The site on this archaeal glutaredoxin domain-containing protein posed a mixed chemical problem. Its loops carried many carboxylates and a pair of lysines, close to a patch of nonpolar side chains. An antibody Fv covering it had to bury greasy surface while finding partners for the polar groups it shielded from water. All structures and effects described here were computed, and none was confirmed by experiment.

Target sequence: MDVTIYTKKDCDRCKAMKEFLNKYDISYTEKDIMNPEVGSELVKNDYITEHFCDENECIVITPVINIDGKWMYKEFFGINGFAEYRAKRFFNIG

Starting Fv: VH: EVQLQQSGPELVKPGASVKISCKASGYTFTAPAMNWVKQSHGKNLEWIGLINPKKGKTRYNQKFKGKATLTVDKSSRTAYMELLSLTSEDSAVYYCARTNFVGPALEVWGAGTTVTVSS VL: DIQMTQTTSSLSASLGDRVTISCRASQDIRSNLHWYQQKPDGTVNLLIFYTDTLHSGVPSRFSGSGSGTDYSLTISNLEQEDIATYFCQQNRGYLKTFGGGTKLEIK

This is the structural model for those sequences.
């Protein structure tokens, strides 16, 4: 399982996701979304521009998550932020 | 090379309007937001607003609603700002500035366009 | 609306000095704070974004720090080319706002 997360500083959702991954010993690659090279590559992806951009700027919500080539969000986050029960279900953790 | 080329200085009369341009080159025009900033008296910077070049959607500082109108022409990769009903308080240098691809920092600035309103 | 204050409008220093420019927000901006340099000819450059991240090509003698409402830009080993006006800018709220600027002069 190839987990990549795109994060930034002072991001509560990013912190919660990383704490979960670390707690259950799930390996991941972290990329700083504020790095211009990282950001410019992401916005070339139509899925990202369609789902993570608003009318004013792109990638307004972090973290952006890719697992085995699939972009994910609702598997881990609800209206109130990180949903640990969804994450446990996704990673099949009892 | 990334560049923002702004139109030349404008000398205009009170009550008139002016439309200044910002032509972009060296990057994918439709991804990052284009911002406009007013500099008064060579010092104070005020954010006027931004436009999303892909969808044409705008966001304005409330102070400049009714004063400024932001548009883009995607085919010419040019952003425009029109200033209406000019007064001496509109005399300033106006910058266009592009955000980062992913964030709100104003990464690339034009050289500025001086607008002088005099009778 | 979030207001940004740079209480020092003008600063005089010698070549080789270390200077610190302060910027205060009227409310917590969660590190959404950027620094710009405006040269005497009007050219504006991004120096630091998101509090402490150096923009590409910016000399390492520039550094940023802070959190919450209090932020600063530090220039170590001051050089002649650092003569400029320095602006902070926040992007946490709906409105993007700038500090009033700090003009740096070499004495």
């Amino acid at each position: 399982m190839d987990v990549t997360i795109y994060t930034k500083k002072d991001c509560d959702r990013c912190k919660a996701m990383k704490e979960f991954l670390n707690k259950y010993d799930i390996s991941y690659t972290e990329k700083d979304i504020m790095n211009p090279e990282v950001g410019s590559e992401l916005v070339k992806n139509d899925y990202i521009t369609e789902h993570f951009c608003d009318e004013n700027e792109c990638i307004v919500i972090t973290p952006v998550i890719n697992i085995d080539g699939k972009w994910m969000y609702k598997e881990f986050f609800g209206i109130n932020g990180f949903a640990e029960y969804r994450a446990k279900r996704f990673f099949n953790i009892g | 090379e990334v560049q923002l080329q702004q139109s030349g200085p404008e000398l205009v009369k009170p009550g008139a309007s002016v439309k200044i341009s910002c032509k972009a080159s060296g990057y994918t025009f439709t991804a990052p937001a284009m911002n406009w900033v007013k500099q008064s008296h060579g010092k104070n910077l005020e954010w006027i607003g931004l436009i999303n070049p892909k969808k044409g959607k705008t966001r304005y500082n409330q102070k400049f609603k009714g004063k400024a109108t932001l548009t883009v022409d995607k085919s010419s990769r040019t952003a425009y700002m029109e200033l209406l009903s000019l007064t001496s308080e509109d005399s300033a240098v106006y910058y266009c500035a592009r955000t980062n691809f992913v964030g709100p920092a104003l990464e690339v600035w034009g050289a500025g366009t001086t607008v002088t309103v005099s009778s | 609306d979030i207001q940004m204050t740079q209480t020092t409008s003008s600063l005089s220093a010698s070549l080789g000095d270390r200077v610190t420019i302060s910027c205060r927000a009227s409310q917590d901006i969660r590190s959404n704070l950027h620094w710009y340099q405006q040269k005497p000819d009007g050219t504006v450059n991004l120096l630091i974004f998101y509090t402490d991240t150096l923009h590409s090509g910016v000399p390492s003698r520039f550094s940023g720090s802070g959190s919450g409402t209090d932020y600063s830009l530090t220039i170590s080993n001051l050089e002649q080319e650092d003569i400029a006006t320095y602006f902070c800018q926040q992007n946490r709220g709906y409105l993007k706002t700038f500090g009033g600027g700090t003009k740096l002069e070499i004495k």

Binder residues are prefixed H: or L: for the heavy or light chain, and target residues have no prefix. Numbering runs sequentially along each chain. At the start, CDR-H2 lay against Glu55 and Asn56, CDR-H3 met Ile33, Ser40 and Val43, and the light chain reached Lys9, Asp10, Asp12 and Met34. Each variant was made from the running best and compared with it.

The first variant combined H:Thr28→Lys/H:Pro104→Gly. The CDR-H1 threonine had no steady partner, and the CDR-H3 proline only grazed Glu57. The modelled interface improved greatly, and this became the running best. The pose shifted, H:Gly104 made a backbone hydrogen bond to Glu57, and H:Arg59 gained a salt bridge with Asp54, while H:Lys28 remained unpartnered. Glycine offers flexibility and the backbone NH that proline lacks, which may have helped, although neither replacement was tested alone.

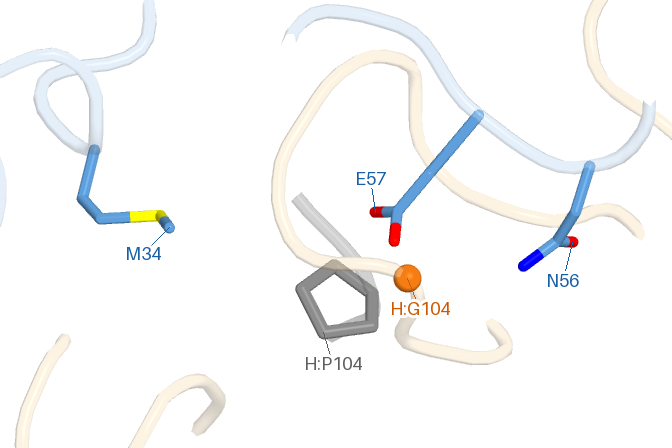
H:Pro104→Gly with Met34, Asn56 and Glu57; in the close-ups the old side chain is gray, the new one orange and target residues blue. The close-ups each come from a single predicted structure, whose polar contacts are dashed; only those that persist from model to model count as bonds in the text.

L:Thr51→Ala shortened a CDR-L2 residue that lightly brushed Lys9. This was predicted to be strongly deleterious. Alanine made no steady target contact, and so small a loss hardly explained the effect. The threonine may have helped to shape its loop.

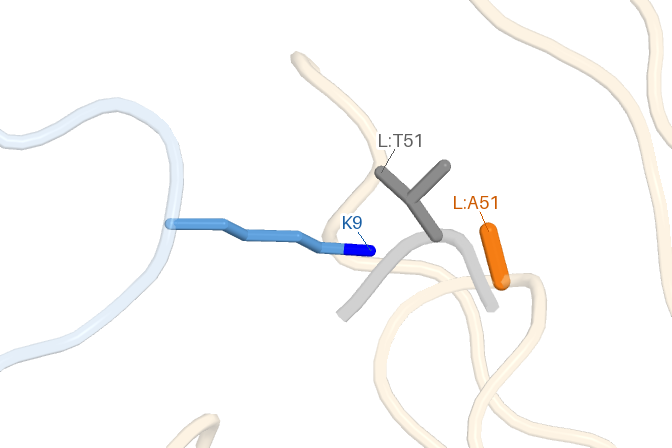
L:Thr51→Ala beside Lys9.

H:Gly104→Asn added a side chain where the glycine backbone bonded to Glu57. The variant was a much poorer predicted binder. Asparagine lay against Cys58, but the Glu57 bond disappeared, as did the links from H:Arg59 to Asp54 and from H:Thr99 to Asn56. Taken with the proline result, this suggested that the position needed glycine's small size or conformational freedom.

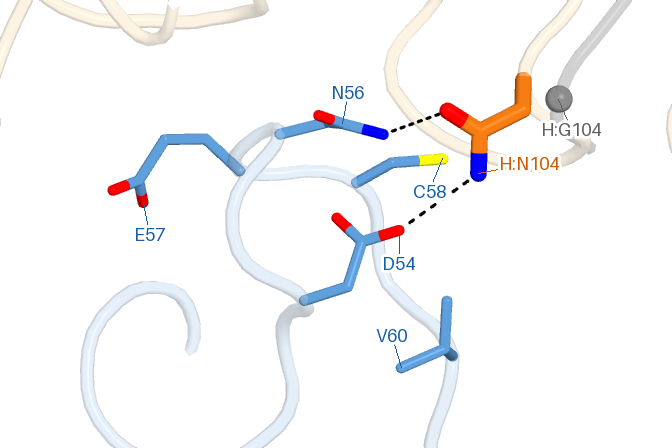
H:Gly104→Asn with Asp54, Asn56, Glu57, Cys58 and Val60.

In CDR-L2, L:Thr53→Asn exchanged a residue at the fringe of Met34. By the model, the variant was more likely to bind, and it was carried forward. Asparagine made fuller contact with the methionine, perhaps because its amide extended farther than the threonine hydroxyl.

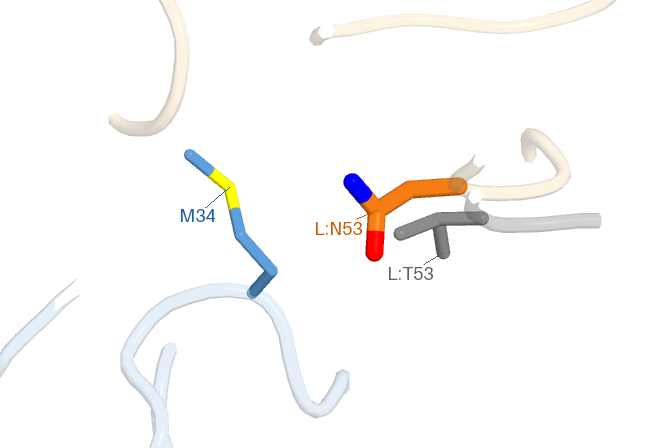
L:Thr53→Asn beside Met34.

L:Ser31→Asp altered a CDR-L1 serine that touched and hydrogen-bonded to Asp10. The modelled interface deteriorated sharply. The new carboxylate sat near that of Asp10, the pose moved, and L:Arg30 lost its hold on the same residue. Trading a hydrogen-bond donor for a repelling charge was the likely cause, and a new salt bridge from H:Lys54 to Glu50 did not compensate.

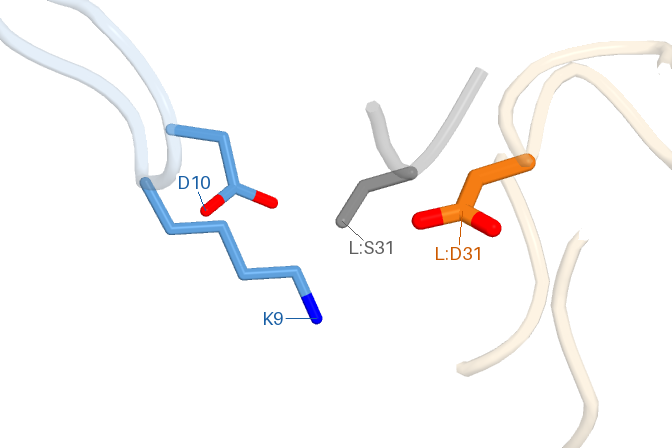
L:Ser31→Asp with Lys9 and Asp10.

H:Phe101→Val removed a CDR-H3 ring that rested against Val43, Thr49 and Cys58, at a position whose backbone bonded to that of Val60. The replacement was predicted to be neutral and was not kept. Valine still met Val43 and Cys58, and the backbone bond moved to Cys58. A smaller hydrophobic side chain apparently sufficed.

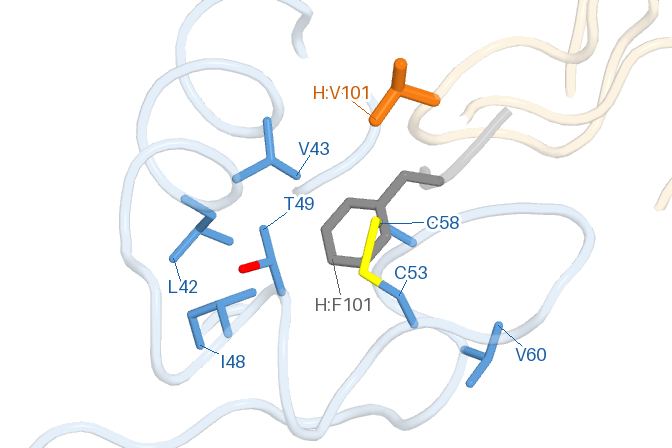
H:Phe101→Val with Leu42, Val43, Ile48, Thr49, Cys53, Cys58 and Val60.

L:Thr51→His revisited the threonine at the edge of Lys9. The result was a poorer predicted binder, even though histidine formed a hydrogen bond to the lysine. Since both smaller and larger residues had fallen short, threonine's branched shape may have mattered more than direct contact.

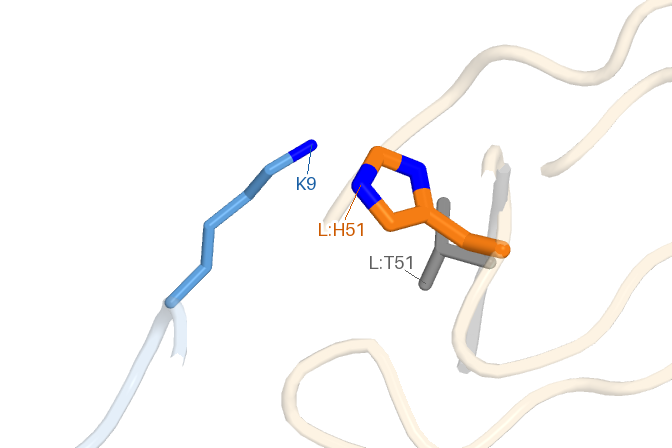
L:Thr51→His beside Lys9.

With L:Ser31→Pro, the serine bonded to Asp10 was exchanged again. The model made this variant far less likely to bind. Proline found no steady partner, the pose shifted, and L:Arg30 lost its salt bridge with Asp12. Proline cannot donate a hydrogen bond, and aspartate's side chain normally cannot either, so both results pointed to a need for a donor facing Asp10.

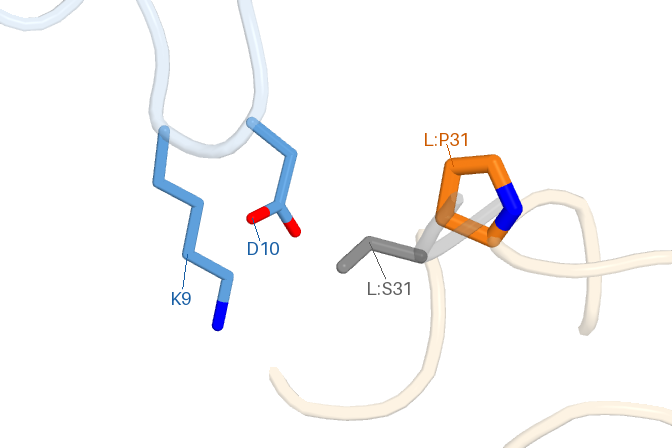
L:Ser31→Pro with Lys9 and Asp10.

H:Leu50→Arg/L:Arg30→Asn changed both chains. The CDR-H2 leucine had leaned against Glu57, and the CDR-L1 arginine had formed salt bridges with Asp10 and Asp12. The pair was predicted to be strongly deleterious. The model could not place this variant reliably, so no new contacts could be read. Arginine may have been too bulky in the leucine's place, but the two effects could not be separated.

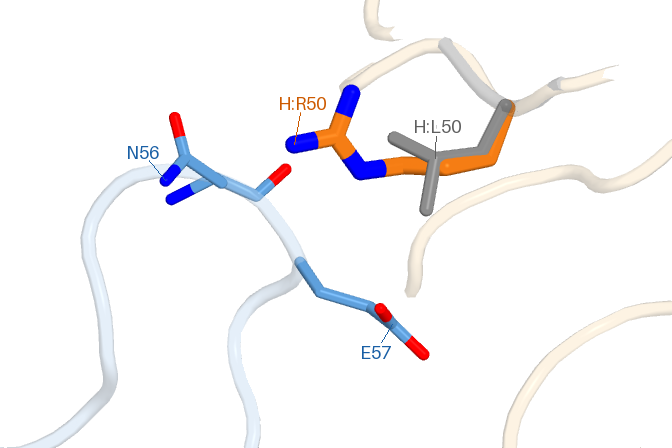
H:Leu50→Arg with Asn56 and Glu57, the variant laid onto the earlier design's pose.

L:Arg30→Tyr/L:Tyr50→Trp changed the same arginine along with a CDR-L2 tyrosine that lay against Lys8, Lys9 and Met34 and hydrogen-bonded to the Lys9 backbone. The modelled interface deteriorated markedly. L:Tyr30 touched Asp10 without any salt bridge, while L:Trp50 kept the tyrosine's neighbours but not its hydrogen bond. That missing bond, the lost charge or the added bulk could each have contributed.

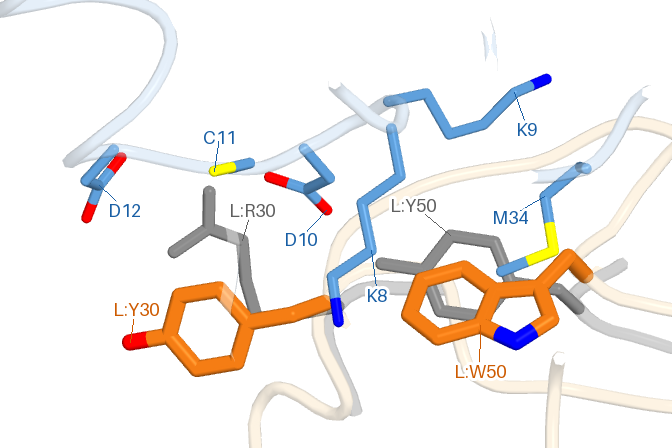
L:Arg30→Tyr/L:Tyr50→Trp with Lys8, Lys9, Asp10, Cys11, Asp12 and Met34.

H:Asn35→Asp introduced a charge at a CDR-H1 position in marginal contact with Glu57. This variant was less likely to bind, by the model. The aspartate had no steady target contact, although longer-range repulsion from the acidic loop was a plausible cost.

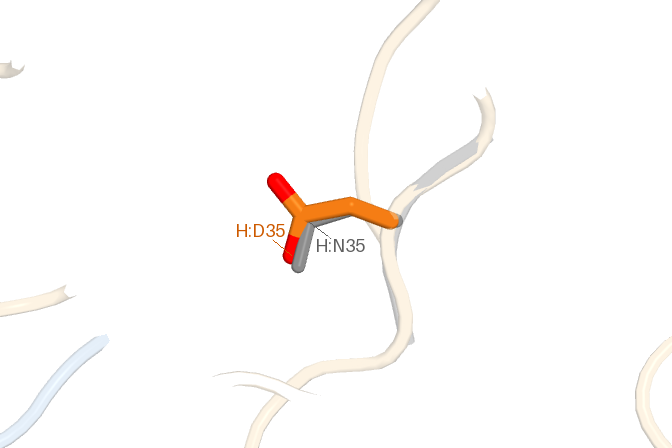
H:Asn35→Asp, the old binder laid onto the new pose, with no target residue close enough to draw.

H:Asn52→Arg lengthened a CDR-H2 residue that hydrogen-bonded to the backbone of Glu55 and Asn56. The predicted effect was deleterious. Arginine still touched both residues but bonded to the Asp54 backbone instead, and H:Lys57 lost its salt bridge with Glu55. The short amide probably fitted the loop's backbone in a way that extra positive charge could not replace.

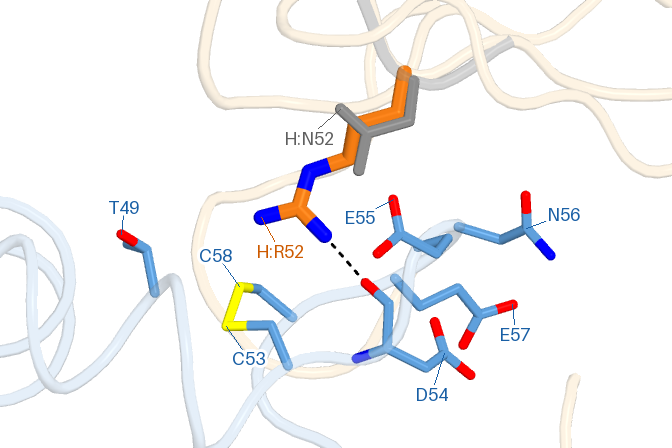
H:Asn52→Arg with Thr49, Cys53, Asp54, Glu55, Asn56, Glu57 and Cys58, the old binder laid onto the new pose.

In CDR-H3, H:Asn100→Val replaced a residue that just reached Ile59. The modelled interface was essentially unchanged, and the running best stood. Valine made no steady target contact, suggesting that this side chain contributed little.

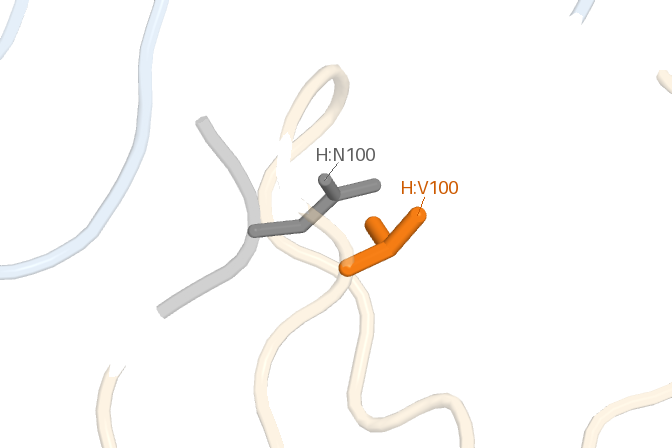
H:Asn100→Val, with no target residue close enough to draw.

H:Gly103→Ser gave a side chain to a CDR-H3 position that skimmed Met34 and Ile59. It was predicted to be beneficial and joined the running best. Serine settled against Met34, H:Ala31 and H:Pro32 met Cys58, and H:Lys54 formed a salt bridge with Glu50. The small addition may have filled a gap and steadied the loop, so neighbouring glycines evidently could have different needs.

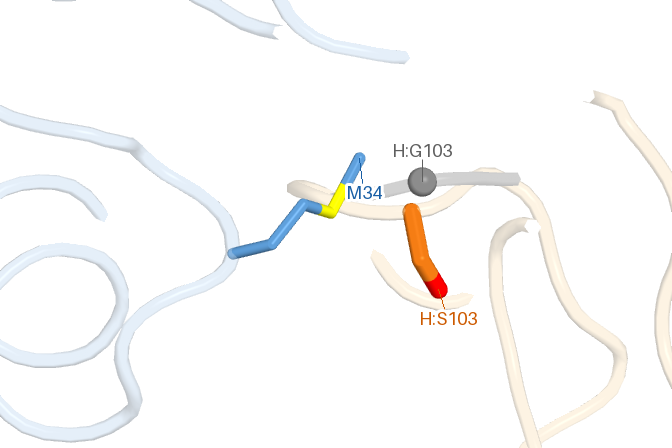
H:Gly103→Ser beside Met34.

H:Ala31→Val/H:Pro32→His enlarged the two CDR-H1 residues now touching Cys58. The variant was neither a better nor a poorer predicted binder, and was set aside. Valine met Thr49, histidine brushed Val43, and the backbone bond between H:Ala33 and Glu57 was lost. The gains and losses may simply have balanced.

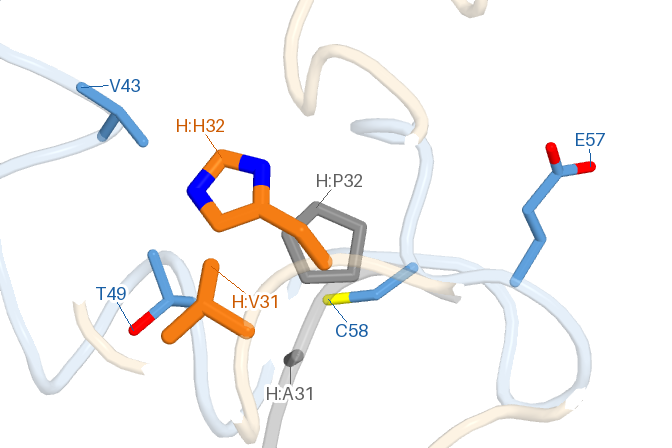
H:Ala31→Val/H:Pro32→His with Val43, Thr49, Glu57 and Cys58.

L:Arg30→Gln, made alone, removed the charge that paired with Asp10 and Asp12. The prediction was neutral, and arginine was retained. Glutamine still touched Asp10, but the salt bridges vanished, as did the backbone bond from L:Ser31 to Asp10. Those bridges seemed dispensable, perhaps because water competed for them. Lost charge alone was therefore an unlikely explanation for the earlier double variants at this position.

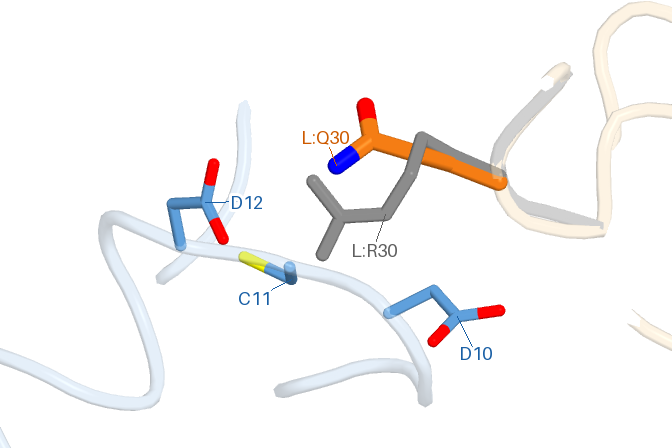
L:Arg30→Gln with Asp10, Cys11 and Asp12.

The best design overall carried H:Thr28→Lys/H:Gly103→Ser/H:Pro104→Gly/L:Thr53→Asn. It was a far better predicted binder than the starting Fv, with a confidently modelled interface in which H:Lys28 now formed a salt bridge with Asp46.

Final Fv: VH: EVQLQQSGPELVKPGASVKISCKASGYKFTAPAMNWVKQSHGKNLEWIGLINPKKGKTRYNQKFKGKATLTVDKSSRTAYMELLSLTSEDSAVYYCARTNFVSGALEVWGAGTTVTVSS VL: DIQMTQTTSSLSASLGDRVTISCRASQDIRSNLHWYQQKPDGTVNLLIFYTDNLHSGVPSRFSGSGSGTDYSLTISNLEQEDIATYFCQQNRGYLKTFGGGTKLEIK

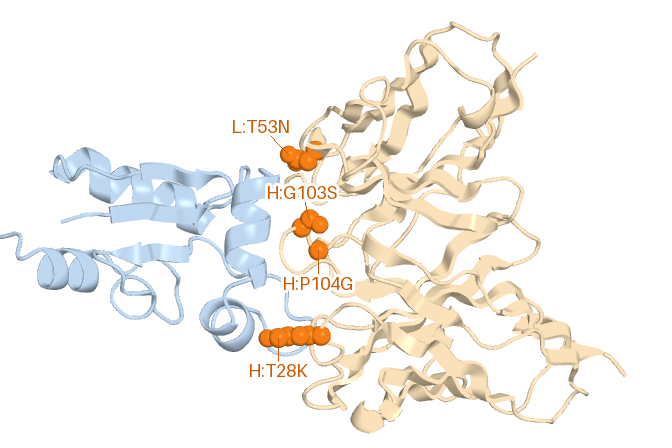
The whole final complex, with the target pale blue, the binder pale orange and side chains that differ from the start as orange spheres.

Along the target's acidic loop, the predictions favored close backbone complementarity, with a short amide at H:52 for Glu55 and Asn56 and glycine at H:104. Around them, H:Lys54, H:Lys57, H:Arg59 and L:Lys96 met the carboxylates. The nonpolar patch around Val43 and Cys58 accepted either phenylalanine or valine at H:101, while Met34 was better served by serine at H:103 and asparagine at L:53. Near Lys9 and Asp10, the model favored a small hydrogen-bond donor at L:31 and threonine at L:51. Tyrosine at L:50 and leucine at H:50 looked prudent to keep, though each was changed only as part of a pair. The predictions argued against acidic residues at L:31 or H:35, proline at L:31, a side chain at H:104, and arginine at H:52, where opposite charge did not make up for an apparently poorer fit.